# Substitutions in a minibinder against a YdhG-like protein

The target is a YdhG-like domain-containing protein from unclassified Candidatus Dadabacteria.

Target sequence: MTIDEYMAKVPAGRRGRVEEIMGRTRSWFPDARITIRYRIPTFVIGRNWVSVANQKGYVSVYTCSQEHIAPYIEKHPGIKHGTGCLNFRDRDEIDFGDLMEVVSRALTMKKA

Starting binder sequence: SKKLSPAEVERIFKEYIAELEKAAAKQPPKVKKMMEKQLAKIKEGYKKGDPEIADEALDELADILLKHVIDDTAMNVFLQLAMVLEYHN

Structure prediction before any mutation:
């Protein structure tokens, strides 16, 4: 499955949001490789990664650690999240300045 | 920066595996068997500390979930499990 094939399956009402998150991530980290991992778009730098997925109830940003998302959820306590992931419902605004910090941590922090 | 302890990782792993086993139990017998096969491999990879075994089984389970199991909860739990395994392996 290619990125274009994935995007074609995203519902029209969700596609713009997924595209914006991916486009900004590409702009912030132009050297990141983009691939499909676990059937979802994933940006990779070395052993570091961040993924973006459309889910039934939200668009999710997945990282491998709670410490990557911590700055975002401290500033935005109403946002749904899991361990290492942010879950943006349609009514949620995305703060792309604060999301940039999450993505930066996911793609550049050394895995301990 | 703070990371999960080995005990916390094991607790979360067991919790997420149990949720995926519940999701498998709701499926027709063929899909249930397919999911259980991959869940067994994920558990084996975790026990051995072998990320390659677990990663192959995670990728296959993702395919099963997308093709046969339309459940946001199961897919979200799966992705969080994959994240925990990668962070602590």
């Amino acid at each position: 499955m290619t990125i274009d094939e994935y995007m074609a399956k995203v519902p029209a009402g969700r596609r713009g949001r997924v595209e914006e998150i991916m486009g900004r991530t590409r702009s912030w980290f132009p050297d990141a490789r983009i691939t499909i991992r676990y059937r979802i778009p994933t940006f990779v730098i070395g052993r570091n990664w961040v993924s973006v997925a459309n889910q039934k109830g939200y668009v999710s940003v997945y990282t491998c650690s709670q410490e990557h998302i911590a700055p975002y959820i401290e500033k935005h306590p109403g946002i749904k999240h899991g361990t290492g992931c942010l879950n943006f419902r349609d009514r949620d605004e995305i703060d792309f300045g604060d999301l940039m910090e999450v993505v930066s941590r996911a793609l550049t922090m050394k895995k301990a | 920066s703070k990371k999960l302890s080995p005990a916390e990782v094991e607790r979360i792993f067991k919790e997420y595996i149990a949720e995926l086993e519940k999701a498998a139990a709701k499926q027709p017998p063929k899909v249930k068997k397919m999911m259980e096969k991959q869940l067994a491999k994920i558990k084996e990879g975790y026990k051995k500390g072998d990320p390659e075994i677990a990663d192959e089984a995670l990728d296959e389970l993702a395919d099963i979930l997308l093709k046969h199991v339309i459940d946001d909860t199961a897919m979200n739990v799966f992705l969080q499990l994959a994240m925990v395994l990668e962070y602590h392996n």

All structures and binding effects described here are computed predictions, and none has been measured.

## Round 1: Y16→W and F78→L

Y16→W in binder helix 1 and F78→L in helix 4 are together expected to leave binding about unchanged. Tryptophan loses the tyrosine's hydrogen bond to target T83, while leucine takes over the packing against target Y38. New contacts elsewhere may compensate. The starting design remains the reference, the best design so far.

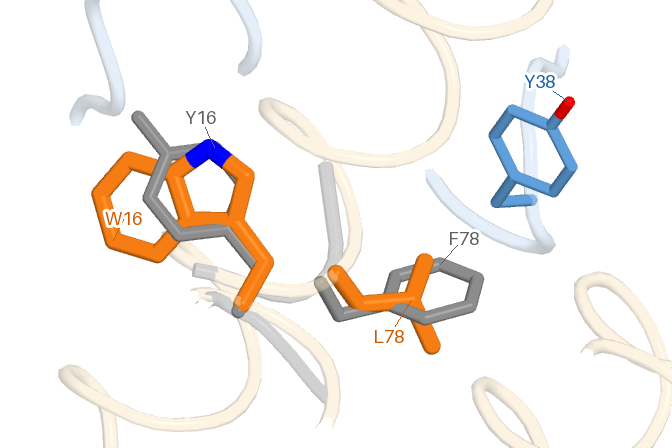
Y16→W and F78→L with target Y38, showing old side chains in gray, new ones in orange and target residues in blue. The close-ups each come from a single predicted structure, whose polar contacts are dashed; the discussion ignores those that don't recur across predictions.

## Round 2: Y16→R and A82→R

The pair Y16→R and A82→R is expected to hurt and is dropped. In the reference, Y16 hydrogen-bonds to target T83, and A82 in helix 4 rests against target Y38. The variant cannot be placed reliably on the target, so its contacts offer no explanation, and neither arginine can be singled out.

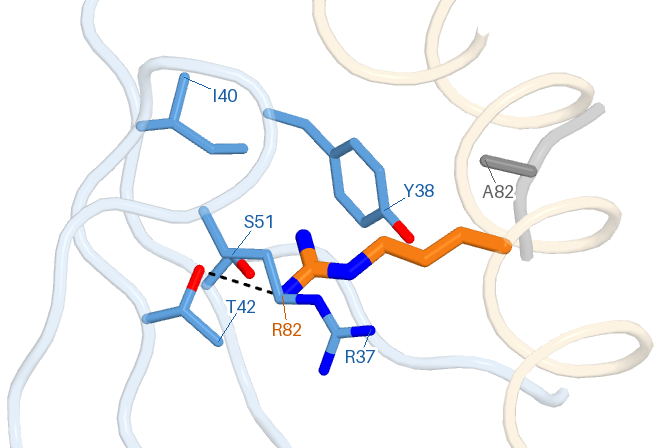
A82→R with target R37, Y38 and I40.

## Round 3: Q80→N

No appreciable change is expected from Q80→N in helix 4. The shorter amide gives up a hydrogen bond to the backbone of target T83 and lies against target C64 instead, apparently an even trade. The reference stands.

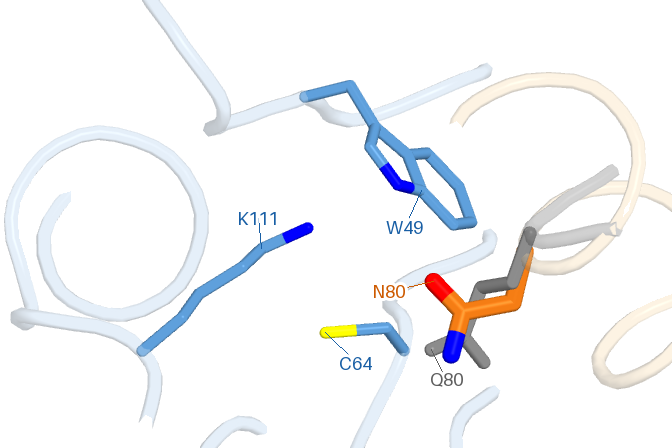
Q80→N with target W49, C64 and K111.

## Round 4: D72→F

D72→F, in the loop before helix 4, is expected to be neutral and is not kept. Aspartate touches target Q55 and K56 and hydrogen-bonds to the backbone of K56 and G57. Phenylalanine instead covers target Q55, Y58, Y62, C85 and N87, and this broader packing may offset the lost bonds.

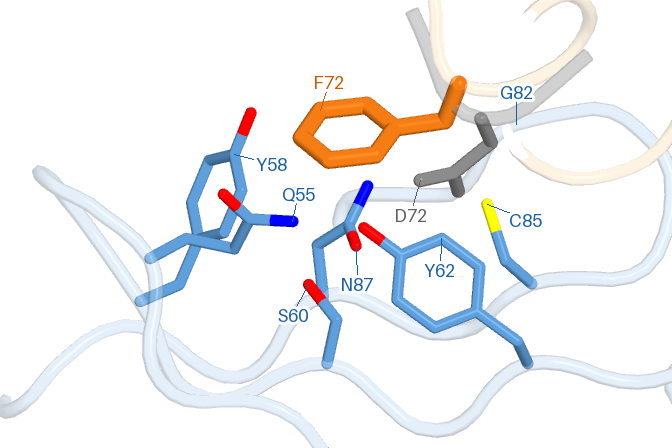
D72→F with target Q55, Y58, Y62, C85 and N87.

## Round 5: M75→F and Q80→V

Together, M75→F and Q80→V in helix 4 are expected to help. Methionine only grazes target Y38 and Q55, whereas phenylalanine settles against target I40 and Y62. Valine exchanges the glutamine's hydrogen bond for contact with target W49 and C64. Both plausibly bury more nonpolar surface, though this round cannot divide the credit. The pair enters the reference.

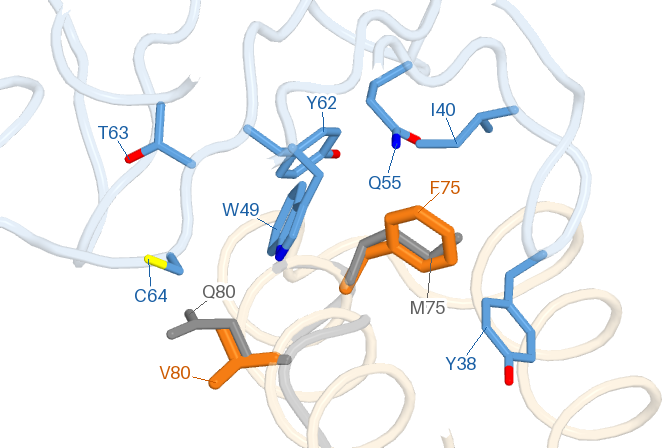
M75→F and Q80→V with target I40, W49, Y62 and C64.

## Round 6: V80→F

V80→F is expected to hurt, so valine stays. The site beside target W49 and C64 may suit a compact side chain better than an aromatic ring, but the variant's position is too uncertain to confirm this.

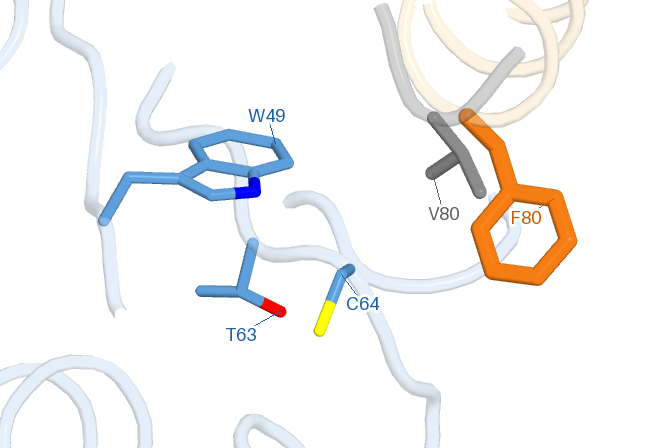
V80→F with target W49, T63 and C64.

## Round 7: I70→G

The loop substitution I70→G is expected to hurt and is discarded. Both residues make only glancing contact with target K56, so the contacts do not account for the result. Glycine may make the loop too flexible.

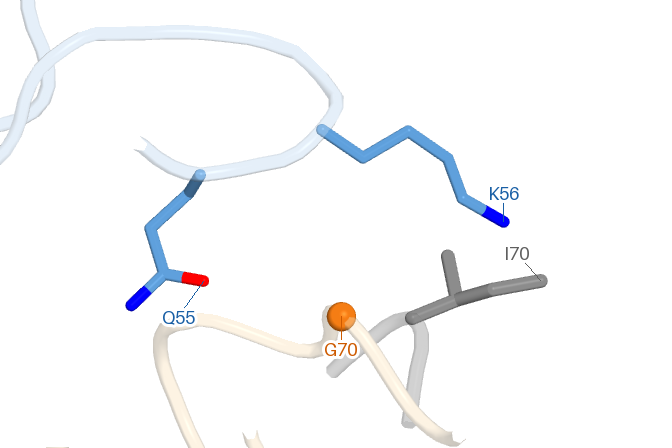
I70→G with target Q55 and K56.

## Round 8: N76→Q

N76→Q in helix 4 is expected to help and is carried forward. Asparagine lies against target Y62 and hydrogen-bonds to the backbone of T63 and T83. Glutamine still engages all three, and its extra methylene appears to extend the packing to target G84 and C85. Elsewhere, binder D72 gains a salt bridge with target K80, and binder Y87 a hydrogen bond to target R37.

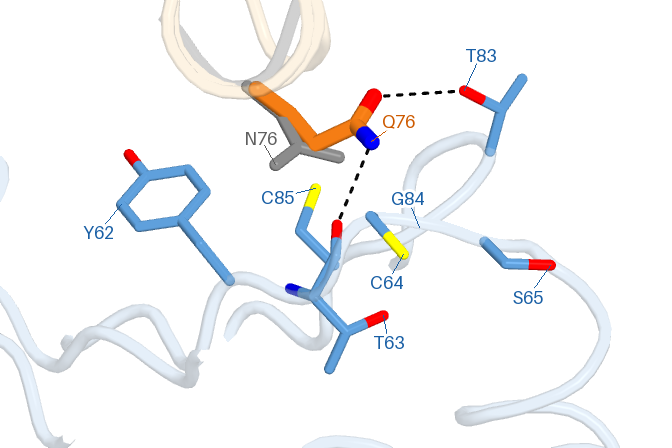
N76→Q with target Y62, T63, T83, G84 and C85.

## Round 9: S1→Y and Q76→Y

Combining S1→Y with Q76→Y is expected to hurt badly, and neither is kept. The binder's first residue hardly reaches target R47 in either form. Y76 abandons the glutamine's hydrogen bonds to target T63 and T83 for one to the C64 backbone, and loses the packing on target Y62 and C85. Binder D72 also loses its salt bridge. Position 76 is the likelier cause, although it is not changed alone.

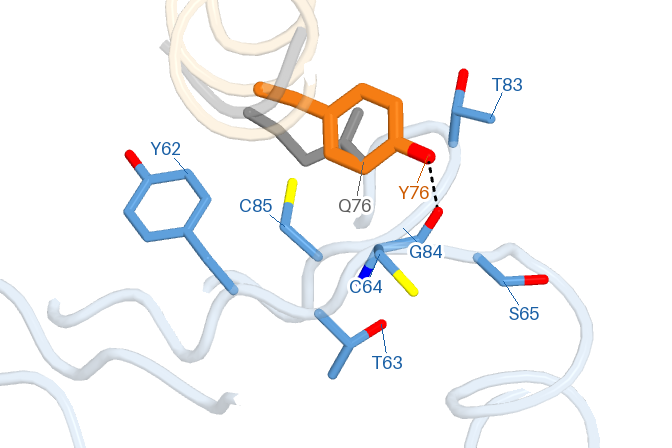
Q76→Y with target Y62, T63, C64, T83 and G84.

## Round 10: A62→N

A62→N in helix 3 is expected to hurt considerably and is rejected. Like alanine, asparagine sits against target Y38, and it adds a hydrogen bond to that residue's backbone. However, the bonds that binder D72 and Y87 gained in round 8 disappear, suggesting that the larger side chain shifts the binder.

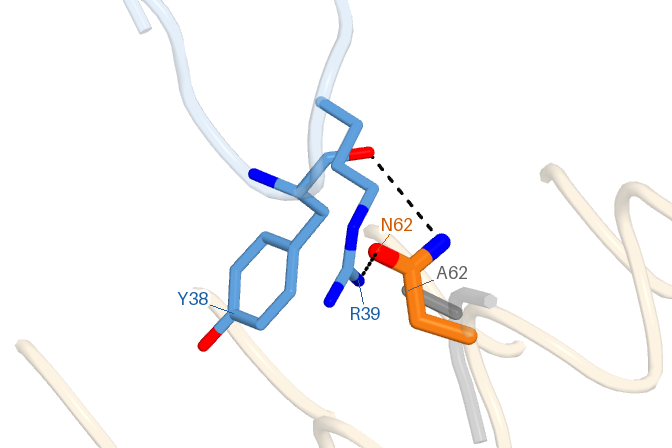
A62→N with target Y38 and R39.

## Round 11: V80→Q

Restoring the original glutamine with V80→Q is expected to hurt substantially. It touches target C64 and hydrogen-bonds to its backbone, but valine's contact with target W49 goes, as does the binder's D72 salt bridge. Valine is retained, and the result suggests that it contributed in round 5.

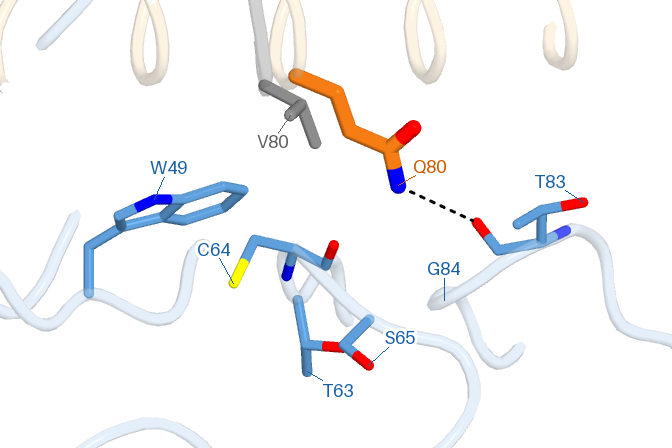
V80→Q with target W49, T63 and C64.

## Round 12: M83→E

M83→E in helix 4 is expected to help greatly and joins the reference. Methionine packs among target R37, Y38 and W49. Glutamate stays against W49, hydrogen-bonds to it, and forms salt bridges with target R47 and K111. Matching these positive charges probably explains much of the gain. Binder K3 also loses an unfavorable approach to target R47, and the backbones of binder D71 and D72 gain hydrogen bonds to target Y58. Binder V80 no longer touches W49.

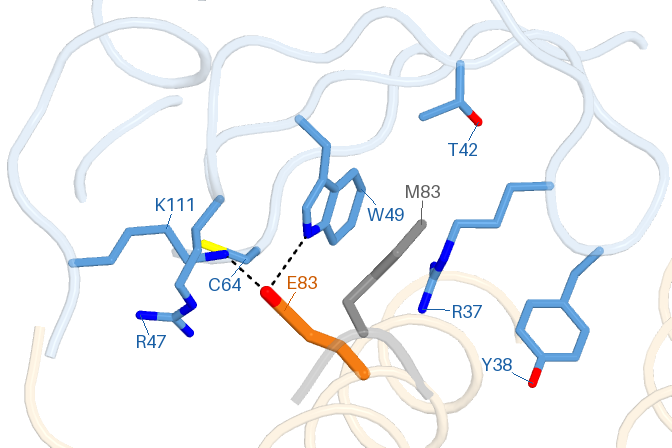
M83→E with target R37, R47, W49 and K111.

## Round 13: I70→P

I70→P is expected to hurt severely, and isoleucine is kept. Isoleucine now rests on target K56, whereas proline makes no consistent contact. The adjoining loop also loses the D71 backbone bond to target Y58 and the D72 bonds to target K80 and N87. Since glycine also fares poorly here, the loop's shape may depend on this position.

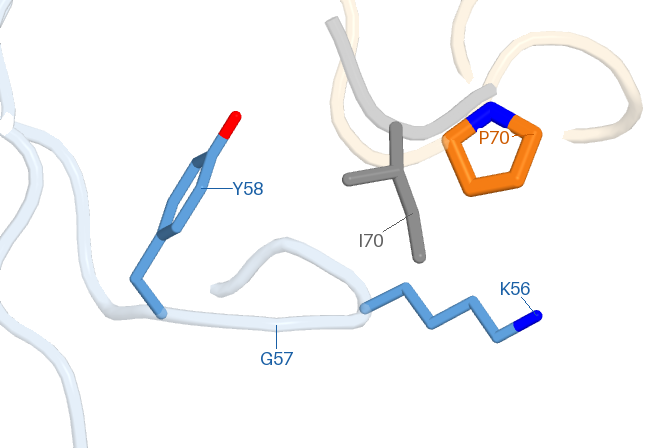
I70→P with target K56, G57 and Y58.

## Round 14: V80→F

Repeated in the current reference, V80→F is again expected to hurt and is dropped. The ring keeps valine's contact with target C64 and adds target T83. Yet the binder loop loses backbone bonds to target Y58 and N87, and binder L79 leaves target Y38. The extra bulk seems to displace the binder.

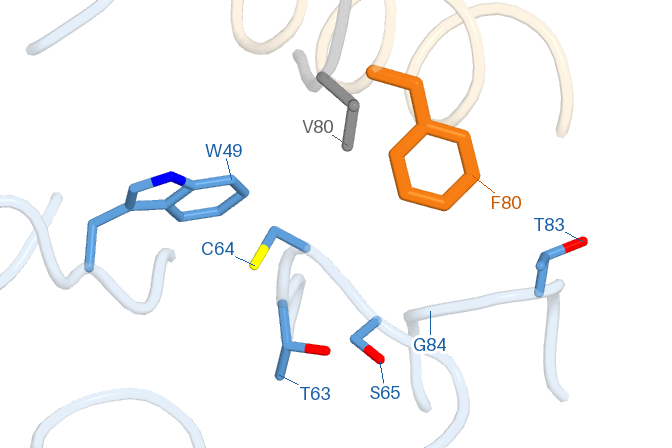
V80→F with target W49, C64 and T83.

## Round 15: D63→E

Lengthening an acid in helix 3 with D63→E is expected to make little difference. Both side chains lie against target R39 and form a salt bridge with it, so the flexible arginine appears to accept either length. Aspartate stays.

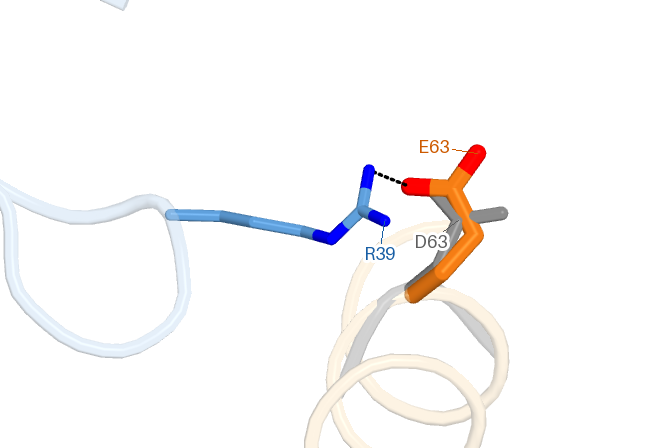
D63→E with target R39.

## Round 16: F78→L

On its own, F78→L is expected to neither help nor hurt, and it is not adopted. Leucine contacts target Y38 as phenylalanine does, while binder D55 and D59 pick up contacts with target Y38 and R39, respectively. An aromatic ring seems unnecessary here.

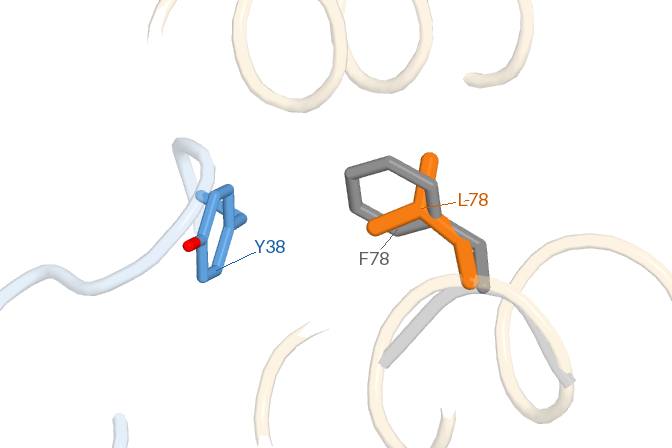
F78→L with target Y38.

## Round 17: D72→S

D72→S is expected to hurt, leaving the reference unchanged. By now D72 hydrogen-bonds to target Y58 and N87 and pairs with target K80. Serine finds hydrogen bonds to target S60 and Y62 but cannot form the salt bridge, and binder D71 loses its bond to target Y58. Unlike phenylalanine, which was neutral in the starting design, serine may be too small to compensate through packing.

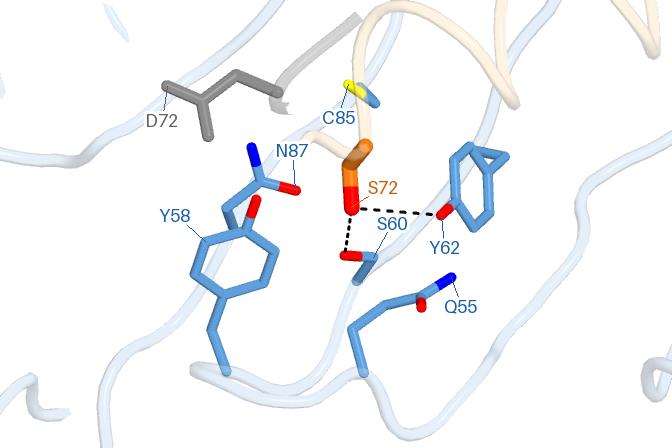
D72→S with target Y58, S60, Y62 and N87.

## Round 18: L66→Y

L66→Y in helix 3 is expected to hurt markedly and is set aside. Leucine packs against target R39 and I40, while tyrosine retains only R39. Binder D72 also loses its salt bridge and its backbone bonds to target Y58 and N87, which suggests that the ring fits poorly and disturbs the nearby loop.

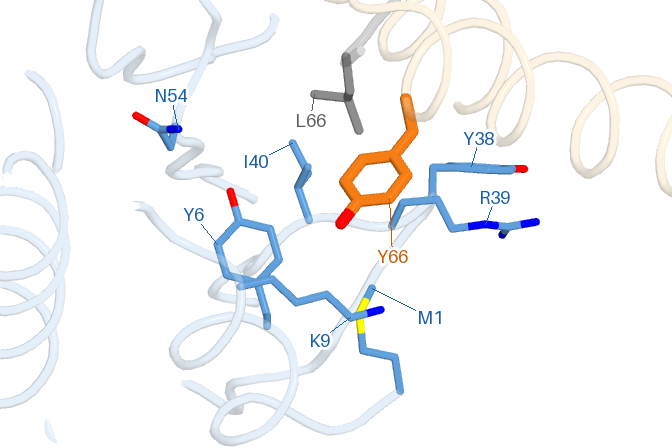
L66→Y with target Y38, R39 and I40.

## The final design

The best design is the reference from round 12, carrying M75→F, N76→Q, Q80→V and M83→E. It is predicted to bind far better than the starting design, and its interface is modelled with confidence.

Final binder sequence: SKKLSPAEVERIFKEYIAELEKAAAKQPPKVKKMMEKQLAKIKEGYKKGDPEIADEALDELADILLKHVIDDTAFQVFLVLAEVLEYHN

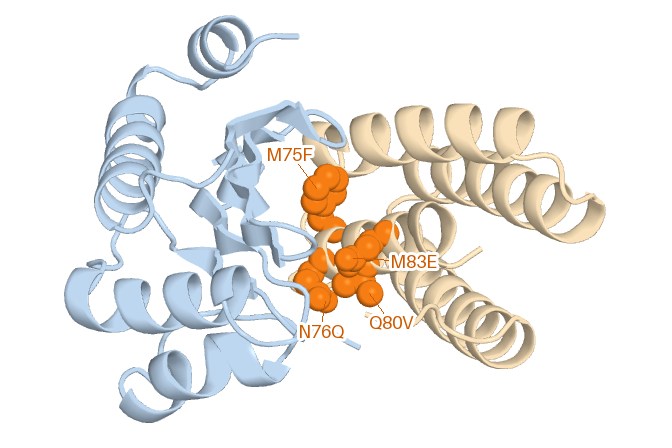
The final complex, with the target in pale blue, the binder in pale orange and the substituted side chains as orange spheres.

## What the predictions favor

The predictions favor a nonpolar face on binder helices 3 and 4. Binder L58, A62, F78, L79 and A82 surround target Y38, while L66 and F75 meet target I40, with F75 also against target Y62. Fit appears to matter more than bulk: alanine is preferred at binder position 62, leucine at 66 and valine at 80, while 78 accepts leucine or phenylalanine.

Around this face, acids complement the target's positive charges. Glutamate at binder position 83, between target R47, K111 and W49, gives the largest predicted gain. Binder E86 pairs with target R37, D72 with target K80, and either acid at 63 with target R39. Glutamine at binder position 76 combines packing with hydrogen bonds to target T63 and T83.

The predictions disfavor asparagine at binder position 62, tyrosine at 66, phenylalanine or glutamine at 80, glycine or proline at 70, and serine at 72. Arginine at 82 and tyrosine at 76 are suspect, though each appears only in a pair. A new local contact is a poor trade when the binder loop loses its hold on target Y58, K80 or N87.